The target is a DUF3887 domain-containing protein from Mycolicibacterium insubricum.

Target sequence: MAVVALLLATMTGCSRHDDSTQPSPDAAQHAVALLDALVRGDTGDVTAEFDSTMRESLSADQLAVSWAGYQSMLGAYQSHGDPTQVARGDLTVVSVPLTMANAPGEFRVTFRPDGTVAGLWLLKAGVPIP

Starting minibinder: NNSEALFRYAADGDPKAREATRAFFRLLDEIERTIRTDEEFERKLREFRREYREYFSDETFDWIRRVWEEQ

A model of the two together, with the target as the first chain:
Amino acid sequence: MAVVALLLATMTGCSRHDDSTQPSPDAAQHAVALLDALVRGDTGDVTAEFDSTMRESLSADQLAVSWAGYQSMLGAYQSHGDPTQVARGDLTVVSVPLTMANAPGEFRVTFRPDGTVAGLWLLKAGVPIP
Amino acid sequence: NNSEALFRYAADGDPKAREATRAFFRLLDEIERTIRTDEEFERKLREFRREYREYFSDETFDWIRRVWEEQ
Repeated sequence: MAVVALLLATMTGCSRHDDSTQPSPDAAQHAVALLDALVRGDTGDVTAEFDSTMRESLSADQLAVSWAGYQSMLGAYQSHGDPTQVARGDLTVVSVPLTMANAPGEFRVTFRPDGTVAGLWLLKAGVPIP
Repeated sequence: NNSEALFRYAADGDPKAREATRAFFRLLDEIERTIRTDEEFERKLREFRREYREYFSDETFDWIRRVWEEQ
């Protein structure tokens, strides 16, 4: 039915660790840390990693409401599987499979080269990355 | 080829997705603070669904109804 589109992010120009042109194991660990924070209810820790566009689009309270709604739809979160990642231009897309009580899900995060979050998705399992 | 997002948080490059996200949370706020009757709720949900159906799954629209009903 609907196709889930990943959104591109603008470069910040800030130069701390911005020279990576390939997926990095640190991105996978970073995405799992964000998921763990979300699961704990520490949504402010998640939104603190957002780029400016994401912060304008989604507050910590709104993320908490979204997570609660997601669990209402798929059942309570139980565990996650191993993250995978792909490069899309200079962005890194990390997919973390989720075991939920009633149906499988996916937590998907897009990182800029500077490590900020340019996109965040709560998905049904099986949604392709464009 | 079947892909659906339950919640979609737009970044740059898709202004309609950003609009949809803002409209979703505006609707939730209206349910909490402003909407008083089932008739008003159904009208608001119908308008929201017509405008943004491509940005949310059917499960999300069902969940919005449950939020209203559990008030």

All structures and binding outcomes here are predicted by computation, not measured.

## Round 1

What happens when the binder takes Phe7 to Tyr, Glu54 to Phe and Trp63 to Phe together?

Result: The model finds it less likely to bind, and the starting design remains the running best. Phe7 lay against target Ser66, Gly69, Tyr70, Met73 and Leu122, and Trp63 against target Gly69 and Met73, while Glu54 had no stable partner. The variant cannot be placed reliably, and no single swap can be blamed.

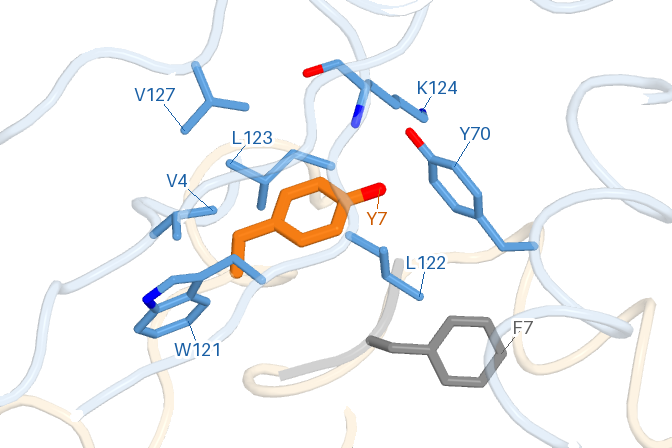
Phe7 to Tyr overlaid on the earlier pose, with the old side chain gray, the new one orange and target residues, including Tyr70 and Leu122, blue. The close-ups each come from a single predicted structure, whose polar contacts are dashed; the text goes by what most predictions agree on, which may be fewer bonds.

## Round 2

How does Glu4 to Gly, in the binder's opening loop, fare?

Result: Binding is more likely, by the model, and the swap is kept. A salt bridge to target Lys124 gives way to a hydrogen bond between their backbones, and the pose shifts. Glycine's flexibility may let the main chain settle closer.

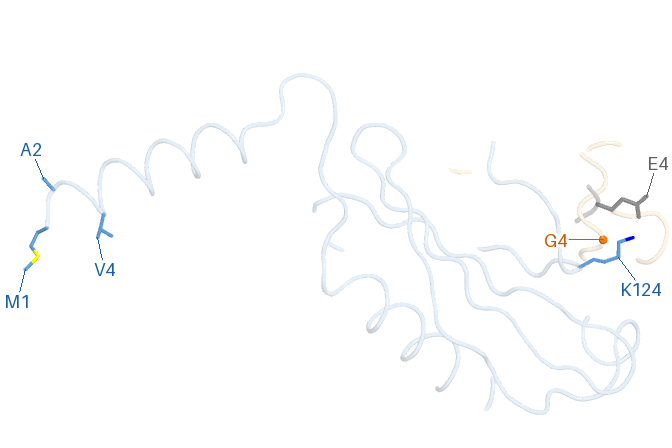
Glu4 to Gly beside target Lys124.

## Round 3

What does Ala10 to Ser do in the binder's strand?

Result: This design is predicted to be more likely to bind and becomes the running best. Both residues only graze target Ala118 and Gly119, so the benefit may be indirect. Binder Tyr9 regains target Leu58 and Ser66, lost in round 2, and binder Asp12 no longer sits near the like charge of target Asp51.

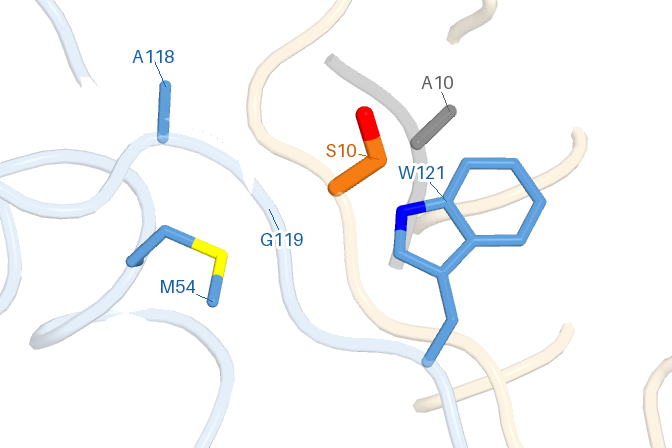
Ala10 to Ser near target Met54, Ala118 and Gly119.

## Round 4

What about Ala5 to Val, in the opening loop?

Result: The modelled chance of binding is about the same, so alanine stays. Alanine skims target Leu122 and Leu123, whereas the larger valine rests on target Trp121 and Leu123. The added contact brings no clear benefit.

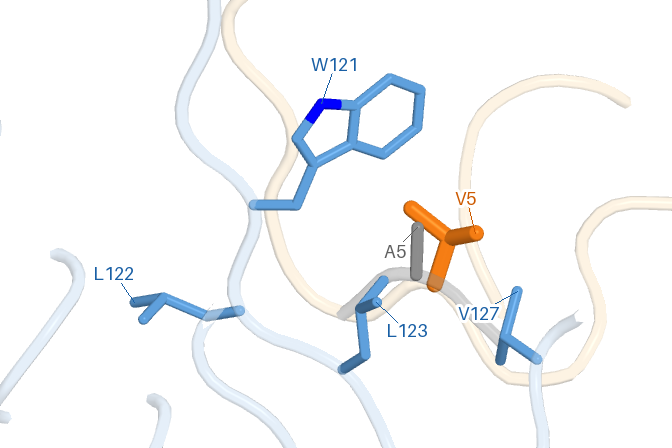
Ala5 to Val beside target Trp121 and Leu123.

## Round 5

How does the binder respond to Phe25 to Leu in its first helix?

Result: It is less likely to bind, by the model, and Phe25 stays. Leucine keeps target Leu58 and Gln62 but loses Val65, suggesting that the larger ring is needed to span this patch.

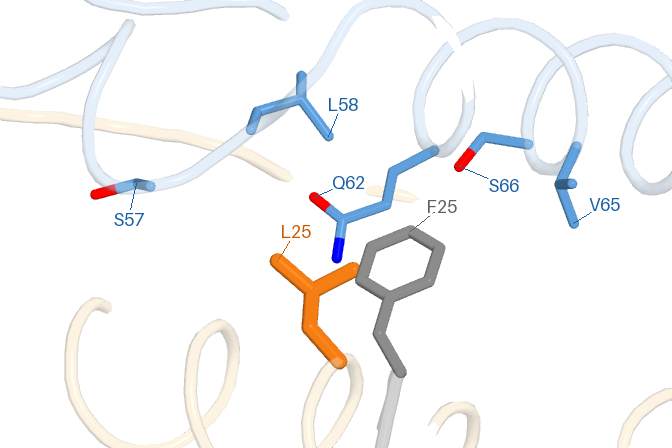
Phe25 to Leu facing target Leu58, Gln62 and Val65.

## Round 6

What follows from Tyr9 to Arg in the strand, with Ala11 to Leu and Asp12 to Gly just beyond it?

Result: Predicted binding becomes far less likely, and the swaps are dropped. Tyr9 touched target Met54, Leu58 and Ser66, Ala11 sat on target Thr53 and Ala118, and Asp12 made little contact. No dependable pose emerges for the variant. A charge in a largely nonpolar site could be responsible, as could crowding at position 11.

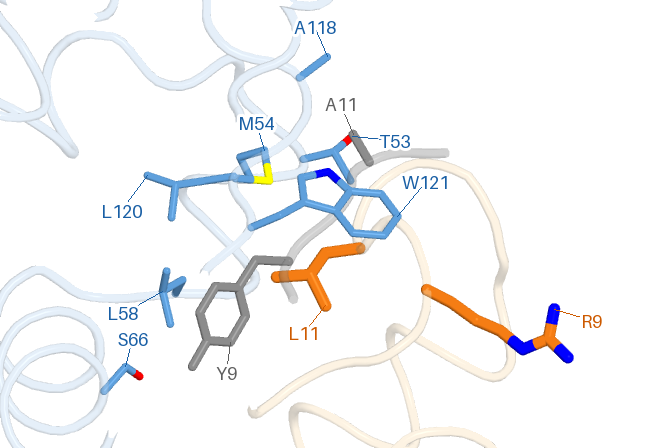
Tyr9 to Arg and Ala11 to Leu overlaid on the earlier pose, near target Thr53, Met54 and Leu58.

## Round 7

What is the effect of Phe7 to Trp in the strand?

Result: The model rates binding less likely, so Phe7 remains. Tryptophan loses the site around target Tyr70 and Met73 and the backbone hydrogen bond to target Leu122, only brushing target Leu120, Trp121 and Leu123. Its double ring is probably too large to fit.

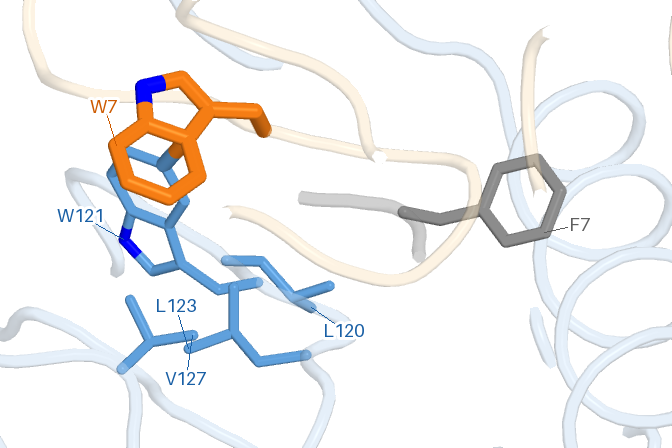
Phe7 to Trp near target Leu120, Trp121 and Leu123, with the old binder overlaid on the new pose.

## Round 8

Where does Gly4 to Met, in the opening loop, lead?

Result: The variant is computed to be less likely to bind and is set aside. Glycine's backbone bonded to target Lys124. Methionine instead bonds to target Leu122 and lies against target Tyr70, Met73, Leu74 and Lys124. Binder Leu6 loses the last two, so methionine seems to displace it.

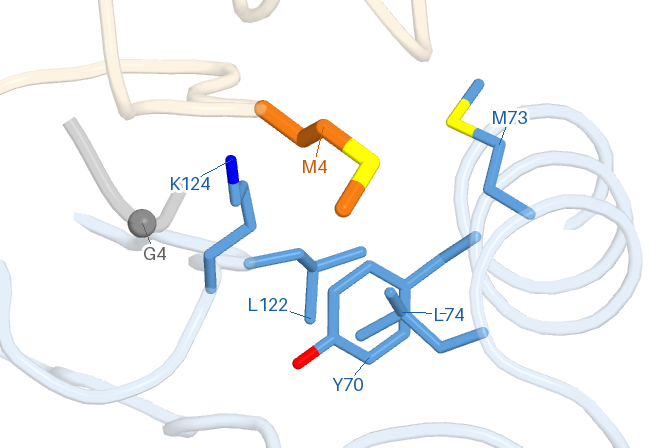
Gly4 to Met near target Tyr70, Leu74 and Lys124, with the old binder overlaid on the new pose.

## Round 9

How does the strand take Phe7 to Pro?

Result: By the model, binding is far less likely, and Phe7 is retained. The variant has no trustworthy pose. Proline lacks both an aromatic ring to set against target Tyr70 and a backbone NH, so it probably also disrupts pairing with target Leu122.

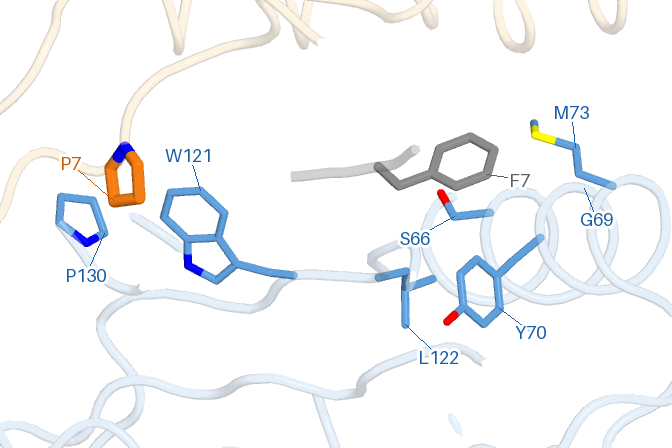
Phe7 to Pro overlaid on the earlier pose, near target Tyr70, Met73 and Leu122.

## Round 10

What comes of Leu6 to Ala in the strand, Arg18 to Lys in the first helix and Arg66 to Ala in the third?

Result: The trio makes predicted binding less likely and is discarded. Position 6 keeps target Tyr70 and its backbone bond but loses target Met73, Leu74 and Lys124. Position 66 loses a hydrogen bond to target Ser72. These losses may outweigh Lys18's new salt bridge with target Glu56.

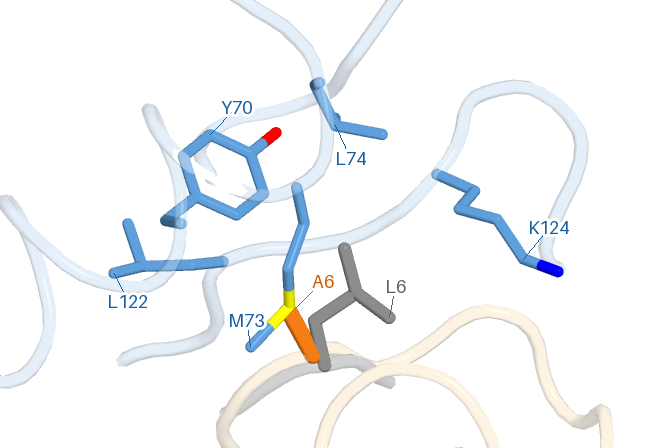
Leu6 to Ala beside target Tyr70, Met73 and Leu74.

## Round 11

How do Arg8 to Gln, Tyr9 to Phe and Ala11 to Ser, along the strand and the following loop, act together?

Result: They give a new running best, more likely to bind by the model. Gln8 rests on target Trp121 as arginine did. Phe9 gives up a hydrogen bond to target Ser66 but adds nonpolar contact with target Leu120, while Ser11 gains a hydrogen bond to target Asp51. This round alone cannot divide the credit.

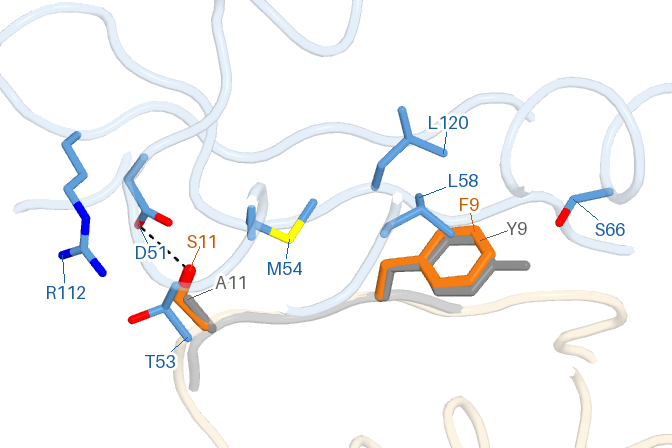
Tyr9 to Phe and Ala11 to Ser near target Asp51, Ser66 and Leu120.

## Round 12

What if Ser11 to Gly is paired with Arg18 to Lys?

Result: Binding is less likely in the model, and neither swap is kept. Glycine holds the backbone bond to target Ala118 but loses target Asp51 and Thr53. Position 18 also leaves Thr53, forming a salt bridge with target Glu56 that apparently does not compensate.

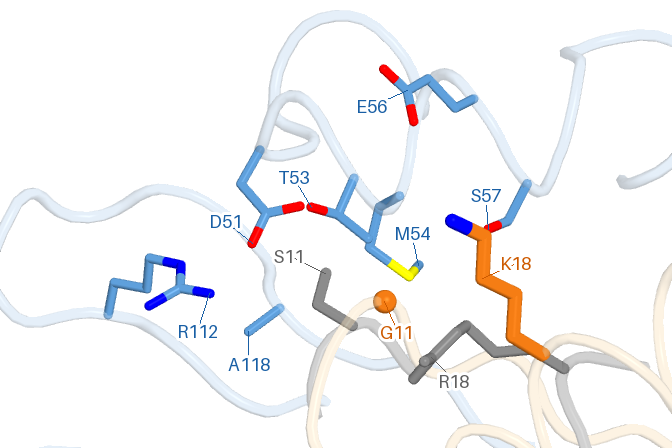
Ser11 to Gly and Arg18 to Lys near target Asp51, Thr53 and Glu56.

## Round 13

What do Ala5 to Pro, Ser11 to Val and Arg18 to Gln produce?

Result: The model judges this design far less likely to bind, and the running best stands. Val11 touches target Trp121 but loses serine's bonds to target Asp51 and Ala118, and Gln18 scarcely reaches target Thr53. Pro5 gains packing on target Trp121 and Leu123, yet binder Gly4 loses its bond to target Lys124. The pairing seems to fray at both ends.

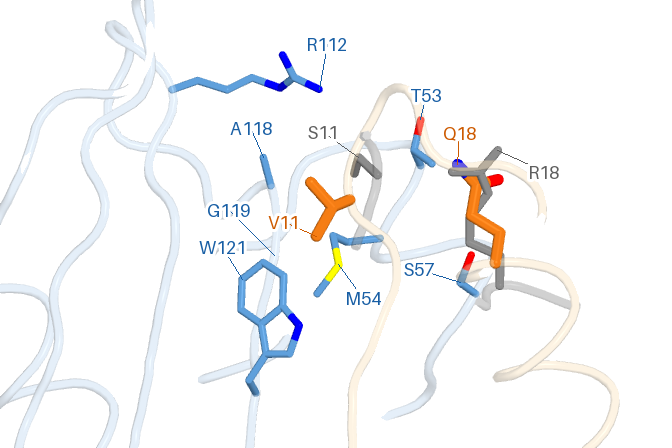
Ser11 to Val and Arg18 to Gln near target Thr53, Ala118 and Trp121.

## Round 14

What does Ser11 to Ala do alone?

Result: It leaves the design less likely to bind, by the model, so serine stays. Alanine still bonds to the backbone of target Ala118 and touches target Thr53 and Met54, but has no hydroxyl for target Asp51. That hydrogen bond probably contributed in round 11.

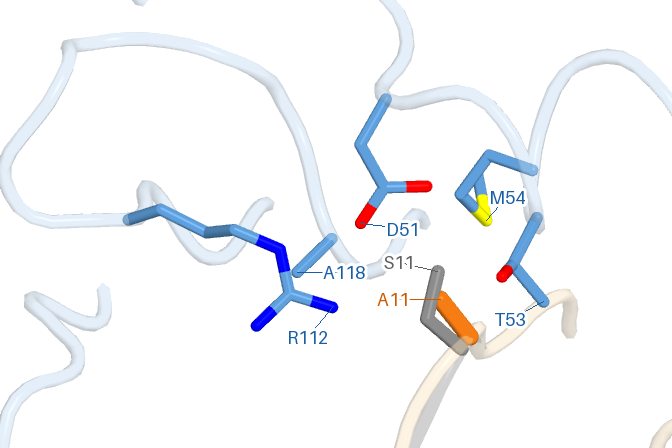
Ser11 to Ala beside target Asp51, Thr53 and Ala118.

## Round 15

How does Arg18 to Tyr play out in the first helix?

Result: Modelled binding is less likely, and Arg18 remains. Tyrosine keeps target Thr53 and adds Ser57. The cost may lie elsewhere, as binder Asp12, Phe25 and Arg66 lose their links to target Arg112, Val65 and Ser72, respectively.

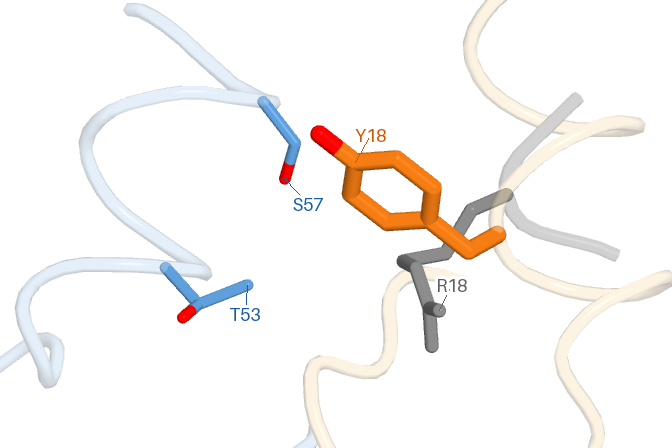
Arg18 to Tyr beside target Thr53 and Ser57.

## Round 16

What changes with Thr60 to Val in the third helix?

Result: The design becomes more likely to bind, by the model, and the swap carries forward. Both residues touch target Met73, so the contacts alone do not explain this. A methyl in place of a hydroxyl plausibly suits that nonpolar neighbor.

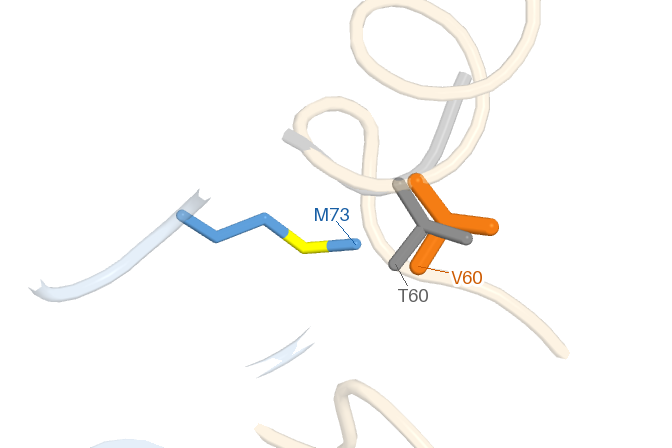
Thr60 to Val against target Met73.

## Round 17

What happens when Ala5 to Val joins Leu6 to Ile where the strand begins?

Result: The model finds binding more likely, and both swaps are kept. Val5 settles on target Trp121 and Leu123, Ile6 keeps leucine's partners, and binder Ser3 gains a backbone hydrogen bond to target Lys124. Both new side chains are beta-branched, which may favor an extended strand. Valine alone made little difference in round 4, but isoleucine is untested alone.

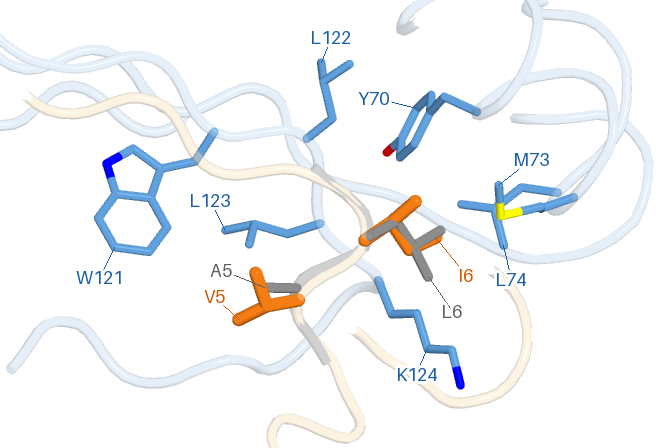
Leu6 to Ile and Ala5 to Val near target Tyr70, Met73, Trp121 and Leu123.

## What the target wants

The round 17 design is the overall best, predicted to be far more likely to bind than the start.

Final sequence: NNSGVIFQFSSDGDPKAREATRAFFRLLDEIERTIRTDEEFERKLREFRREYREYFSDEVFDWIRRVWEEQ

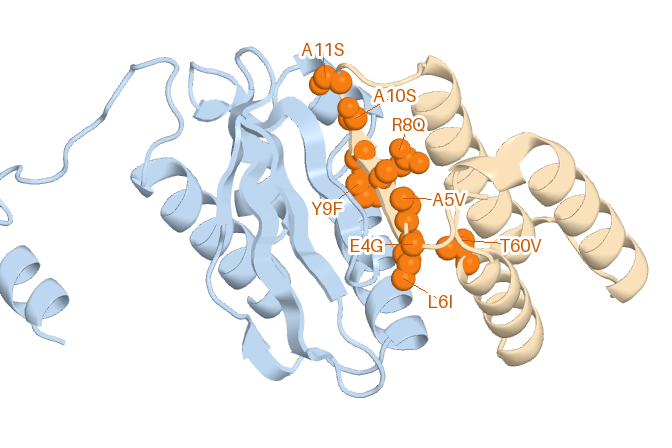
The final complex, with the target pale blue, the binder pale orange and side chains that differ from the start as orange spheres.

The predictions favor a binder whose backbone at positions 4 to 11 pairs with target Lys124, Leu122, Leu120 and Ala118. Along it they prefer glycine at 4, valine and isoleucine together at 5 and 6, phenylalanine at 7, an aromatic ring at 9, and serines at 10 and 11, the latter reaching target Asp51. From the helices, they favor arginine at 18, phenylalanine at 25 spanning target Leu58 to Val65, and nonpolar valine at 60, which shares target Met73 with binder Trp63.

They disfavor methionine at 4, tryptophan or proline at 7, losing the hydroxyl at 11, tyrosine at 18 and leucine at 25. Shrinking position 6 or charging position 9 also looks risky, though the evidence comes only from combined swaps.